Interviewer: The target is a DUF397 domain-containing protein from Nocardia: MTTRLRPGWRKSSYSSNGGASCVEVKFAGASVFVRDSKYLRDPANNPAAQPIIELRAADWPHFLTLAVGRTTTPVAGLRSLTRHADDSITITATDGTSLTYTPDEWTAFLAGIRAGEFAAA

The starting binder is a nanobody, numbered sequentially along its chain: QVQLQESGGGLVQAGGSLRLSCAASGYTSSISAMAWYRQAPGKEREFVAAIFRSGSSTQADSVKGRFTISRDNAKNTVYLQMNSLKPEDTAVYYCAAWAYEGYDAVTYWGQGTQVTVSS

The two are predicted to dock like this:
Amino acid sequence: MTTRLRPGWRKSSYSSNGGASCVEVKFAGASVFVRDSKYLRDPANNPAAQPIIELRAADWPHFLTLAVGRTTTPVAGLRSLTRHADDSITITATDGTSLTYTPDEWTAFLAGIRAGEFAAA
Amino acid sequence: QVQLQESGGGLVQAGGSLRLSCAASGYTSSISAMAWYRQAPGKEREFVAAIFRSGSSTQADSVKGRFTISRDNAKNTVYLQMNSLKPEDTAVYYCAAWAYEGYDAVTYWGQGTQVTVSS
Repeated sequence: MTTRLRPGWRKSSYSSNGGASCVEVKFAGASVFVRDSKYLRDPANNPAAQPIIELRAADWPHFLTLAVGRTTTPVAGLRSLTRHADDSITITATDGTSLTYTPDEWTAFLAGIRAGEFAAA
Repeated sequence: QVQLQESGGGLVQAGGSLRLSCAASGYTSSISAMAWYRQAPGKEREFVAAIFRSGSSTQADSVKGRFTISRDNAKNTVYLQMNSLKPEDTAVYYCAAWAYEGYDAVTYWGQGTQVTVSS
């Protein structure tokens, strides 16, 4: 693994299943994109329609703080981040785009955050 | 709210095996995963292995193929089976629980158990 961020999609080193089912994050200039790697595992899903949430890079540190639960202050660009009773997580963007992660996927993502793996360059 | 007790550390010759145990007590329903970390003198604490609520697991690259994490849910206990030990594996091994307190994602730590691998 390199010591600097690369422009491709990033996933937590803590993900099980070799990262086939995980939170993926892409840093691209002034934006950070978030998607679900398991979307494309279903061959019925259209790759061109994959849900992707876009946040401003300037808001990304606030998102990370929200994800680990150290703030309740709303993040610009998100309508909600909900932890369900089974510990799955749904993120909904203000435009209605929604991503839902299993408990294991989210737990691995949080571990990656705490290890500094998702800091923007 | 969660207490962790490690056991099973000790001195072992290179090439040998050792099994660490970590028993969790307290509010264990808040635990989303159990993990092992290690810290050698003068180095930062590093991730070794984790087992998730589903039973899926992951290991650091440096221990893949040699270390296996497993769990006994009935006893709230996780194990780290360490095979083919090397002197470089010498460290204090810490059990960790990744857990929630409300929405807050927190980590609980054990006191650590020493593993020493002689050449």

Where do they meet?

Designer: The site includes the target's Ser13 to Gly18 loop, Val68 to Arg70, strand residues Arg83 and Asp87, and a helical stretch from Asp104 to Arg114. All structures and binding effects here are computed, not measured. Each trial modifies the baseline, the best binder so far.

Interviewer: Take Phe52→Asn and Ser57→Arg in the CDR2 loop. Phe52 rests against target Ser16, Asp104, Thr107 and Ala108, while Ser57 grazes Ser16. True or false: the binder no longer binds as well.

Designer: True, predicted binding is far worse, and no reliable complex emerges. Losing the broad aromatic contact is a plausible cause, though arginine may contribute.

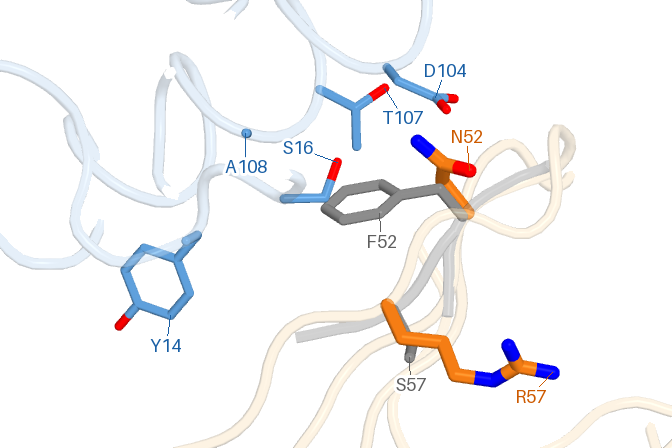
Phe52→Asn and Ser57→Arg overlaid on the earlier pose, with old side chains gray, new ones orange, and target residues, including Ser16 and Asp104, blue. Throughout, dashed lines are the polar contacts of just the one model drawn; the text follows the consensus of the predictions, so the two can differ.

Interviewer: Consider Ser57→Gly, beside target Ser16, with Trp98→Phe in CDR3, where tryptophan contacts target Tyr14, Thr107 and Ala111. True or false: this outperforms the baseline.

Designer: False, it should fall far short. Its placement is uncertain, but the smaller ring may leave a gap, and glycine may loosen CDR2.

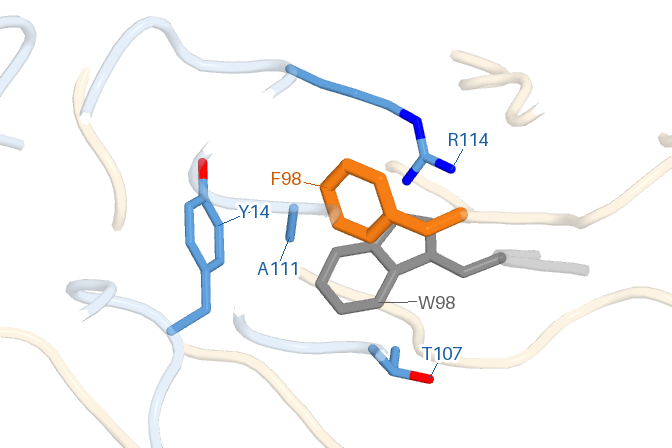
Trp98→Phe beside target Tyr14, Thr107 and Ala111.

Interviewer: Binder Arg53 forms a salt bridge with target Asp87, and Tyr100 lies against target Arg83 and Leu110. Could Arg53→Gly with Tyr100→Asn weaken binding?

Designer: Yes, a large loss is predicted, with no dependable structure. Removing a charge pair and a ring together may cost too much contact.

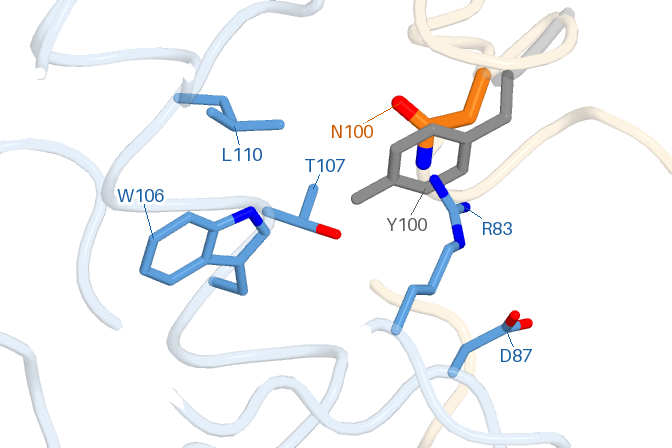
Tyr100→Asn beside target Arg83, Asp87 and Leu110.

Interviewer: Binder Ser56 brushes target Ser16 and Asp104, and Gly102's backbone hydrogen-bonds to target Arg83. Which way, if any, would Ser56→Leu with Gly102→Gln move binding?

Designer: Sharply downward in the prediction, leaving the contacts unresolved. Leucine may suit this polar patch poorly, or CDR3 may need glycine's flexibility.

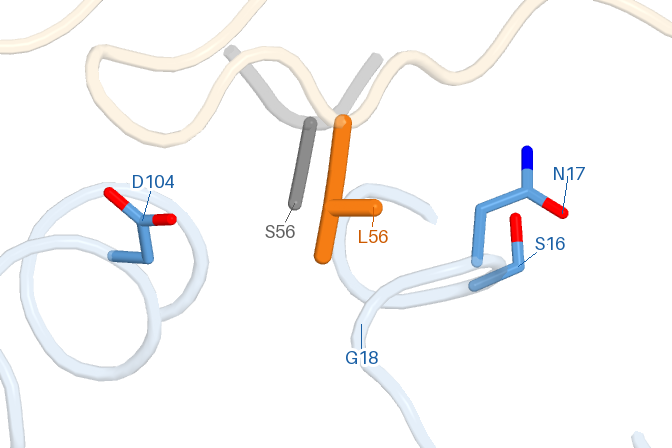
Ser56→Leu near target Ser16, Asn17 and Asp104.

Interviewer: Arg53→Lys changes target Asp87's partner, and Thr58→Phe changes a residue skimming target Tyr14 and Ser15. Beneficial, detrimental or neutral?

Designer: Strongly detrimental, as modelled. Lysine keeps the charge, but without a credible complex I can't separate its shorter reach from phenylalanine's bulk.

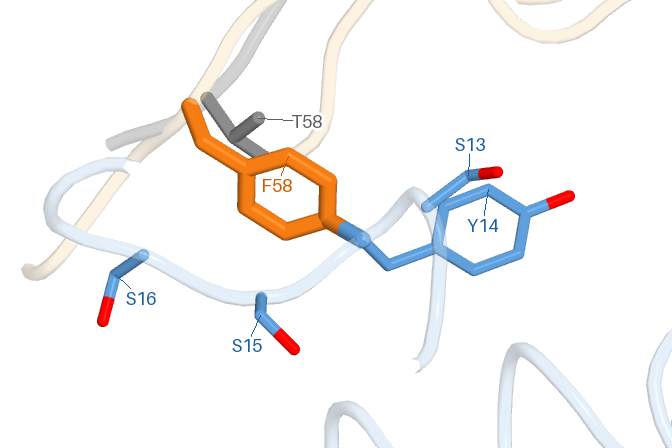
Thr58→Phe near target Tyr14 and Ser15.

Interviewer: In CDR1, Ser32 hydrogen-bonds to target Thr107. In CDR3, Ala105 touches target Val68 and bonds with it backbone to backbone. Should I prioritize Ser32→Arg with Ala105→Asp?

Designer: Yes, predicted binding rises greatly, making this the baseline. Both positions keep those contacts. Asp105 also reaches target Leu110 and forms a salt bridge with target Arg114, which binder Trp98 now touches. That bridge may drive the gain, since Arg32 brings a like charge near Arg114, but neither replacement is tested alone.

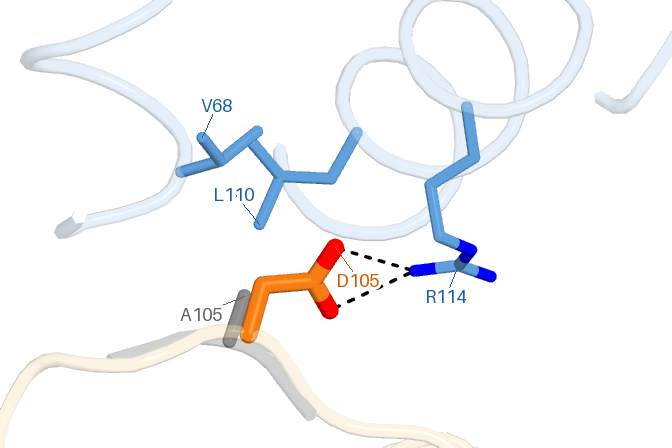
Ala105→Asp beside target Val68, Leu110 and Arg114.

Interviewer: Binder Arg32 bonds to target Thr107, and Tyr100 now contacts target Arg83, Asp87 and Leu110. True or false: with Arg32→Trp and Tyr100→Ile, binding falls below the baseline.

Designer: True, it is expected to fall steeply. No clear binding arrangement appears; bulky tryptophan or branched isoleucine may fit badly.

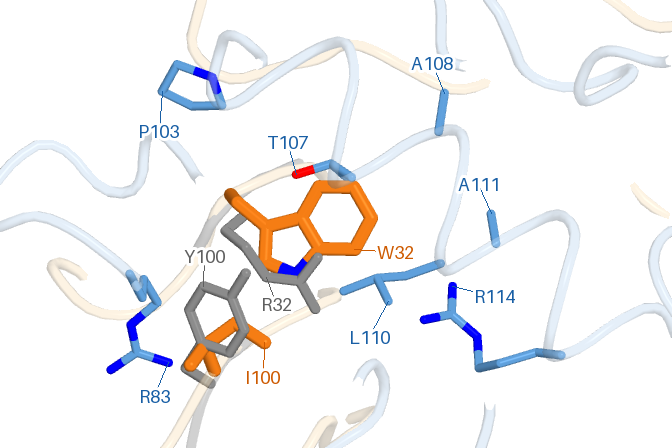
Arg32→Trp and Tyr100→Ile overlaid on the earlier pose, near target Arg83, Thr107 and Leu110.

Interviewer: Ser56→Asn alters a light contact with target Ser16 and Asp104, and Tyr100→Leu removes the ring against target Arg83, Asp87 and Leu110. True or false: this beats the baseline.

Designer: False, they roughly tie in the prediction, so the baseline stays. Asn56 hydrogen-bonds to target Asp104, while Leu100 retains only Arg83. Binder Tyr103 gains contact with target Leu81 and a bond to Arg83's backbone, though binder Arg32 approaches Arg83's like charge. Gains and losses may cancel.

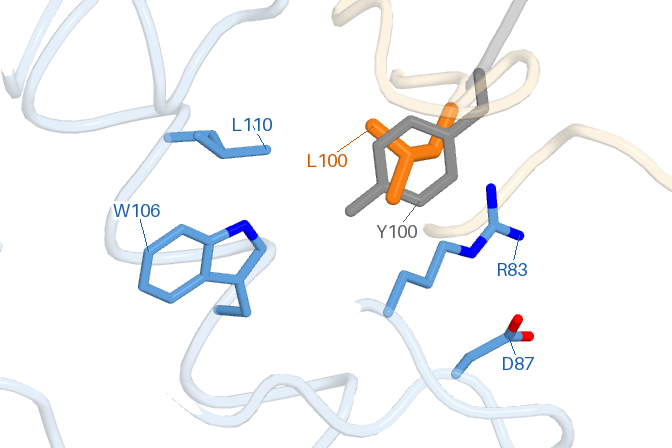
Tyr100→Leu beside target Arg83, Asp87 and Leu110.

Interviewer: Could Tyr100→Asn, at that same patch, weaken binding when paired with Thr107→Val? The binder's Thr107 only just reaches target Arg114.

Designer: Yes, the computed loss is large, with no trustworthy structure. Both variants carrying Asn100 fare badly, suggesting it is too small or polar there.

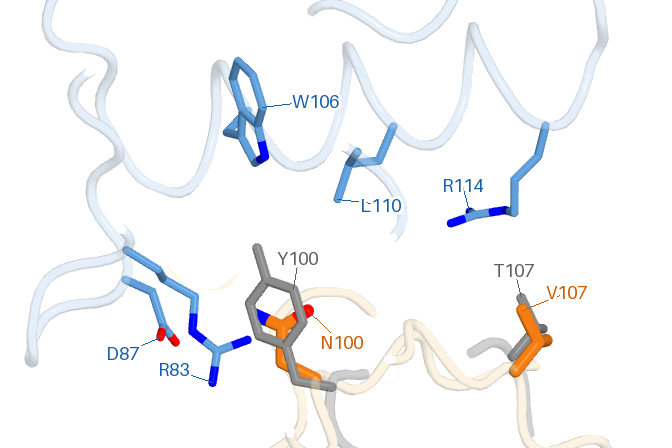
Tyr100→Asn and Thr107→Val overlaid on the earlier pose, near target Arg83, Leu110 and Arg114.

Interviewer: Binder Ser56 still grazes target Ser16 and Asp104, and Tyr100 still covers the target's Arg83 patch. Where would Ser56→Arg with Tyr100→Phe move binding?

Designer: Far downward, by prediction. The geometry is uncertain, so either crowding by arginine or loss of tyrosine's hydroxyl could be responsible.

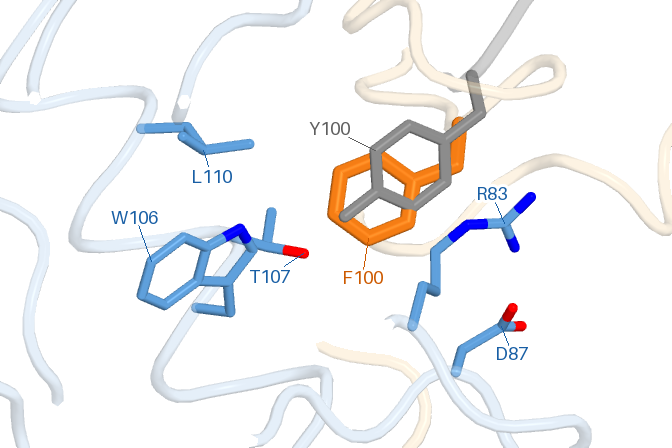
Tyr100→Phe near target Arg83, Asp87 and Thr107.

Interviewer: Pair that same Tyr100→Phe with Ser57→Gly, where serine lightly touches target Ser16 and Asn17. Beneficial, detrimental or neutral?

Designer: Predicted to be very detrimental, again without a settled complex. Both replacements appear in other poor variants, so blame remains ambiguous.

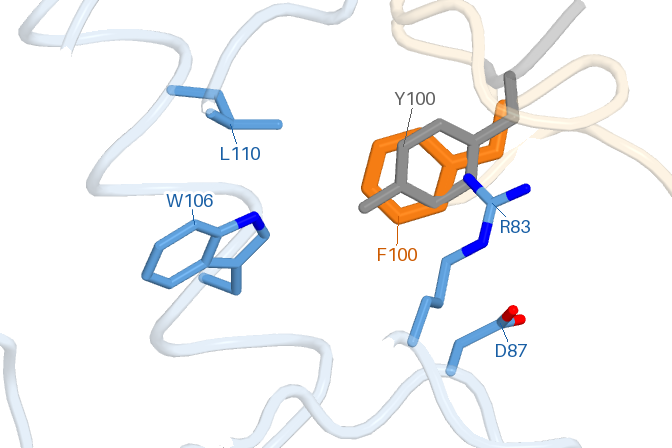
Tyr100→Phe near target Asp87, Trp106 and Leu110.

Interviewer: Should I prioritize Ser56→Asn with Tyr103→Ser? Ser56 skims target Ser16 and Asp104, and Tyr103 has only marginal contact with target Val68, Gly69 and Arg83.

Designer: Yes, modelled binding improves, and this becomes the baseline. Asn56 again hydrogen-bonds to target Asp104, while Ser103 stays peripheral. Asparagine's longer polar reach is a likely reason, although the smaller residue at 103 could help.

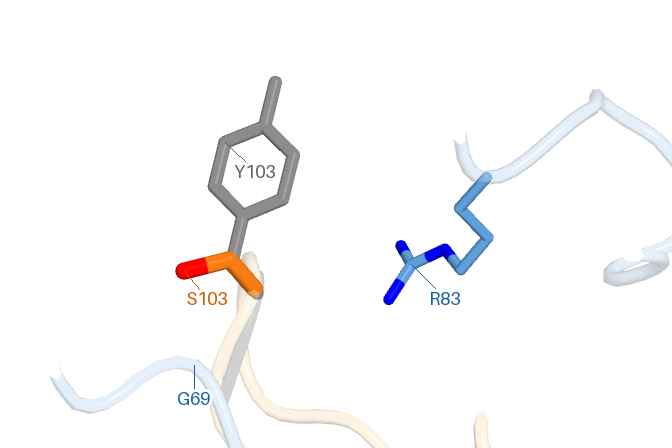
Tyr103→Ser near target Gly69 and Arg83.

Interviewer: Binder Ala33 brushes target Thr107, and binder Thr107 brushes target Arg114. True or false: Ala33→Thr with Thr107→Ser no longer matches the baseline.

Designer: True, it is predicted to bind far less well, with no reliable placement. Such faint contacts don't explain so large a loss.

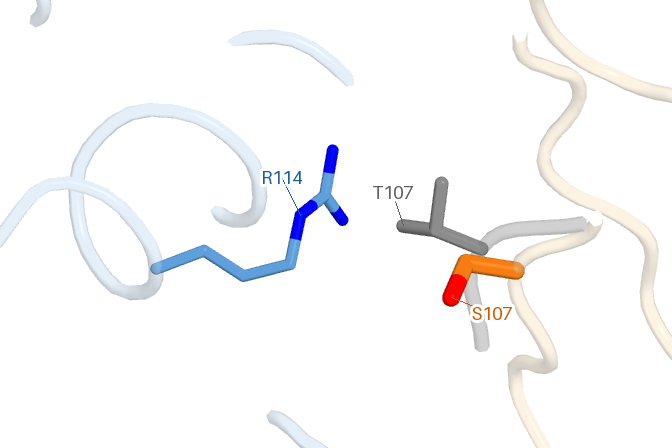
Thr107→Ser overlaid on the earlier pose, near target Arg114.

Interviewer: Binder Phe52 sits against target Ser16, Asp104 and Thr107, while Ser103 grazes target Val68, Gly69 and Arg83. True or false: Phe52→Lys with Ser103→Val outperforms the baseline.

Designer: False, expect much weaker binding. No convincing complex forms in the model. Lysine could attract target Asp104, but probably cannot substitute for a flat ring.

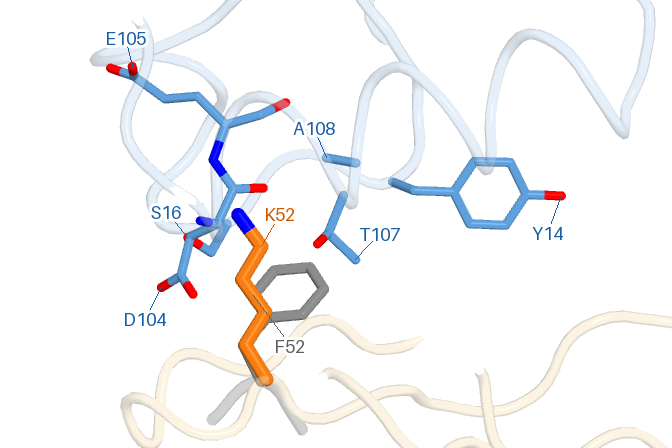
Phe52→Lys overlaid on the earlier pose, near target Ser16, Asp104 and Thr107.

Interviewer: Binder Ser54 hydrogen-bonds to target Asp104, and Asp105 engages target Val68, Leu110 and Arg114. Could Ser54→Arg with Asp105→Tyr weaken binding?

Designer: Yes, severely, according to the prediction. New contacts are uncertain, but both side chains grow considerably, and tyrosine cannot keep the salt bridge.

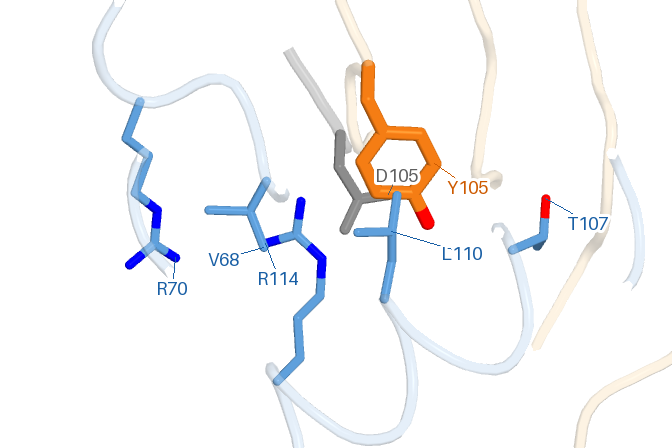
Asp105→Tyr beside target Val68, Leu110 and Arg114.

Interviewer: The binder's own Asp104 lightly touches target Val68, Gly69 and Arg70, and its Thr107 skims target Arg114. Which way would Asp104→Glu with Thr107→Glu move binding?

Designer: Upward in the prediction, giving a new baseline. Glu104 lies against target Arg70 and Glu107 against target Arg114, each forming a salt bridge. Extra reach at 104 and new charge at 107 may both contribute.

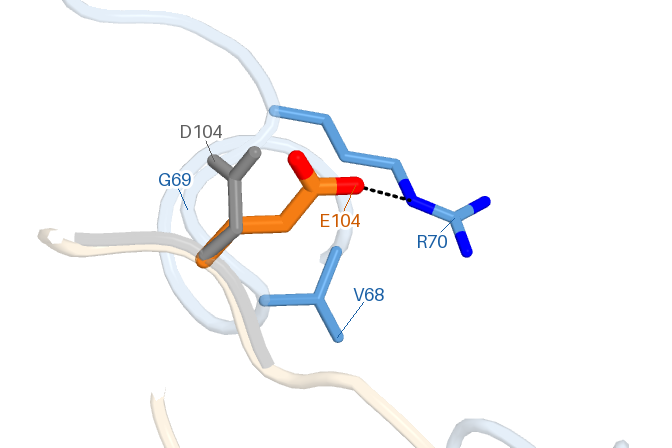
Asp104→Glu beside target Val68, Gly69 and Arg70.

Interviewer: Binder Trp98 contacts target Tyr14, Thr107, Ala111 and Arg114, while Asp105 meets target Val68, Leu110 and Arg114. Is Trp98→Phe with Asp105→Leu beneficial, detrimental or neutral?

Designer: Markedly detrimental, as computed. Phe98 keeps only Tyr14 and Ala111. Leu105 retains the backbone bond to Val68 but trades the Arg114 salt bridge for a backbone hydrogen bond. Elsewhere, binder Arg32 swaps its bond to target Thr107 for a bridge to Asp87, Tyr37 bonds to target Tyr14, and Tyr100 leaves target Leu110. A looser hold on the helix probably outweighs the gains.

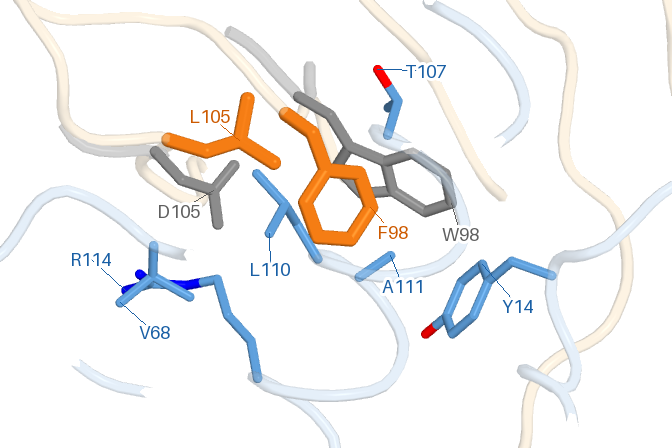
Trp98→Phe and Asp105→Leu near target Tyr14, Val68 and Arg114.

Interviewer: Binder Ser54 and Asn56 both hydrogen-bond to target Asp104. Should I prioritize Ser54→Thr with Asn56→Leu?

Designer: No, predicted binding drops greatly, and the arrangement is unresolved. Leucine's side chain cannot hydrogen-bond, and threonine's extra methyl may crowd the site.

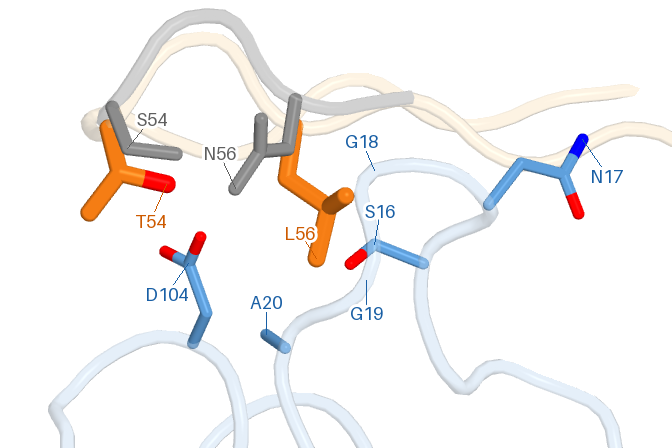
Ser54→Thr and Asn56→Leu overlaid on the earlier pose, near target Ser16 and Asp104.

Interviewer: Which design ranks highest overall?

Designer: The one carrying Ser32→Arg, Ser56→Asn, Tyr103→Ser, Asp104→Glu, Ala105→Asp and Thr107→Glu. Its interface is confidently modelled, and its predicted binding is far better than the starting binder's.

Its sequence is: QVQLQESGGGLVQAGGSLRLSCAASGYTSSIRAMAWYRQAPGKEREFVAAIFRSGNSTQADSVKGRFTISRDNAKNTVYLQMNSLKPEDTAVYYCAAWAYEGSEDVEYWGQGTQVTVSS

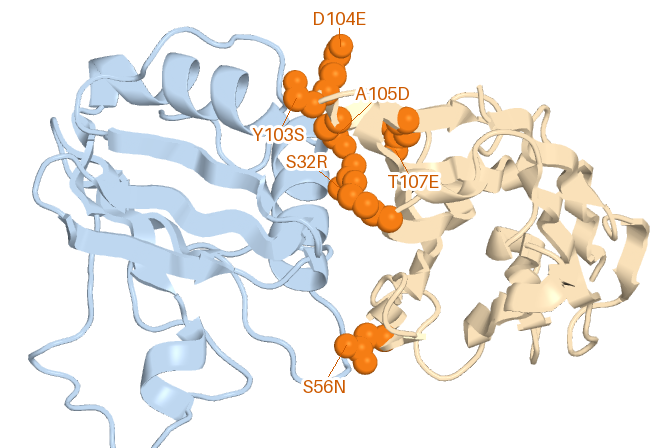
The whole final complex, target pale blue and binder pale orange, with side chains that differ from the start as orange spheres.

Interviewer: What does this target want from a binder?

Designer: The predictions favor an aromatic core: binder Phe47 on target Tyr14, Phe52 and Trp98 spanning the target's loop and helix, and Tyr100 against target Arg83, Asp87 and Leu110. Around it, they favor acidic residues at binder 104, 105 and 107, facing target Arg70 and Arg114, and small hydrogen-bond donors at 54 and 56, facing target Asp104. Binder Arg32 bonds to target Thr107, Gly102 to target Arg83, and residues 57 to 59 to the target's Ser15 to Asn17 stretch.

They discourage shrinking the rings at binder 52 and 98, putting leucine or arginine at 56, and removing the charge at 105. At 100, only leucine is tolerated among the alternatives tried, and that alongside Asn56. Because all replacements come in pairs, each single-position preference remains an inference.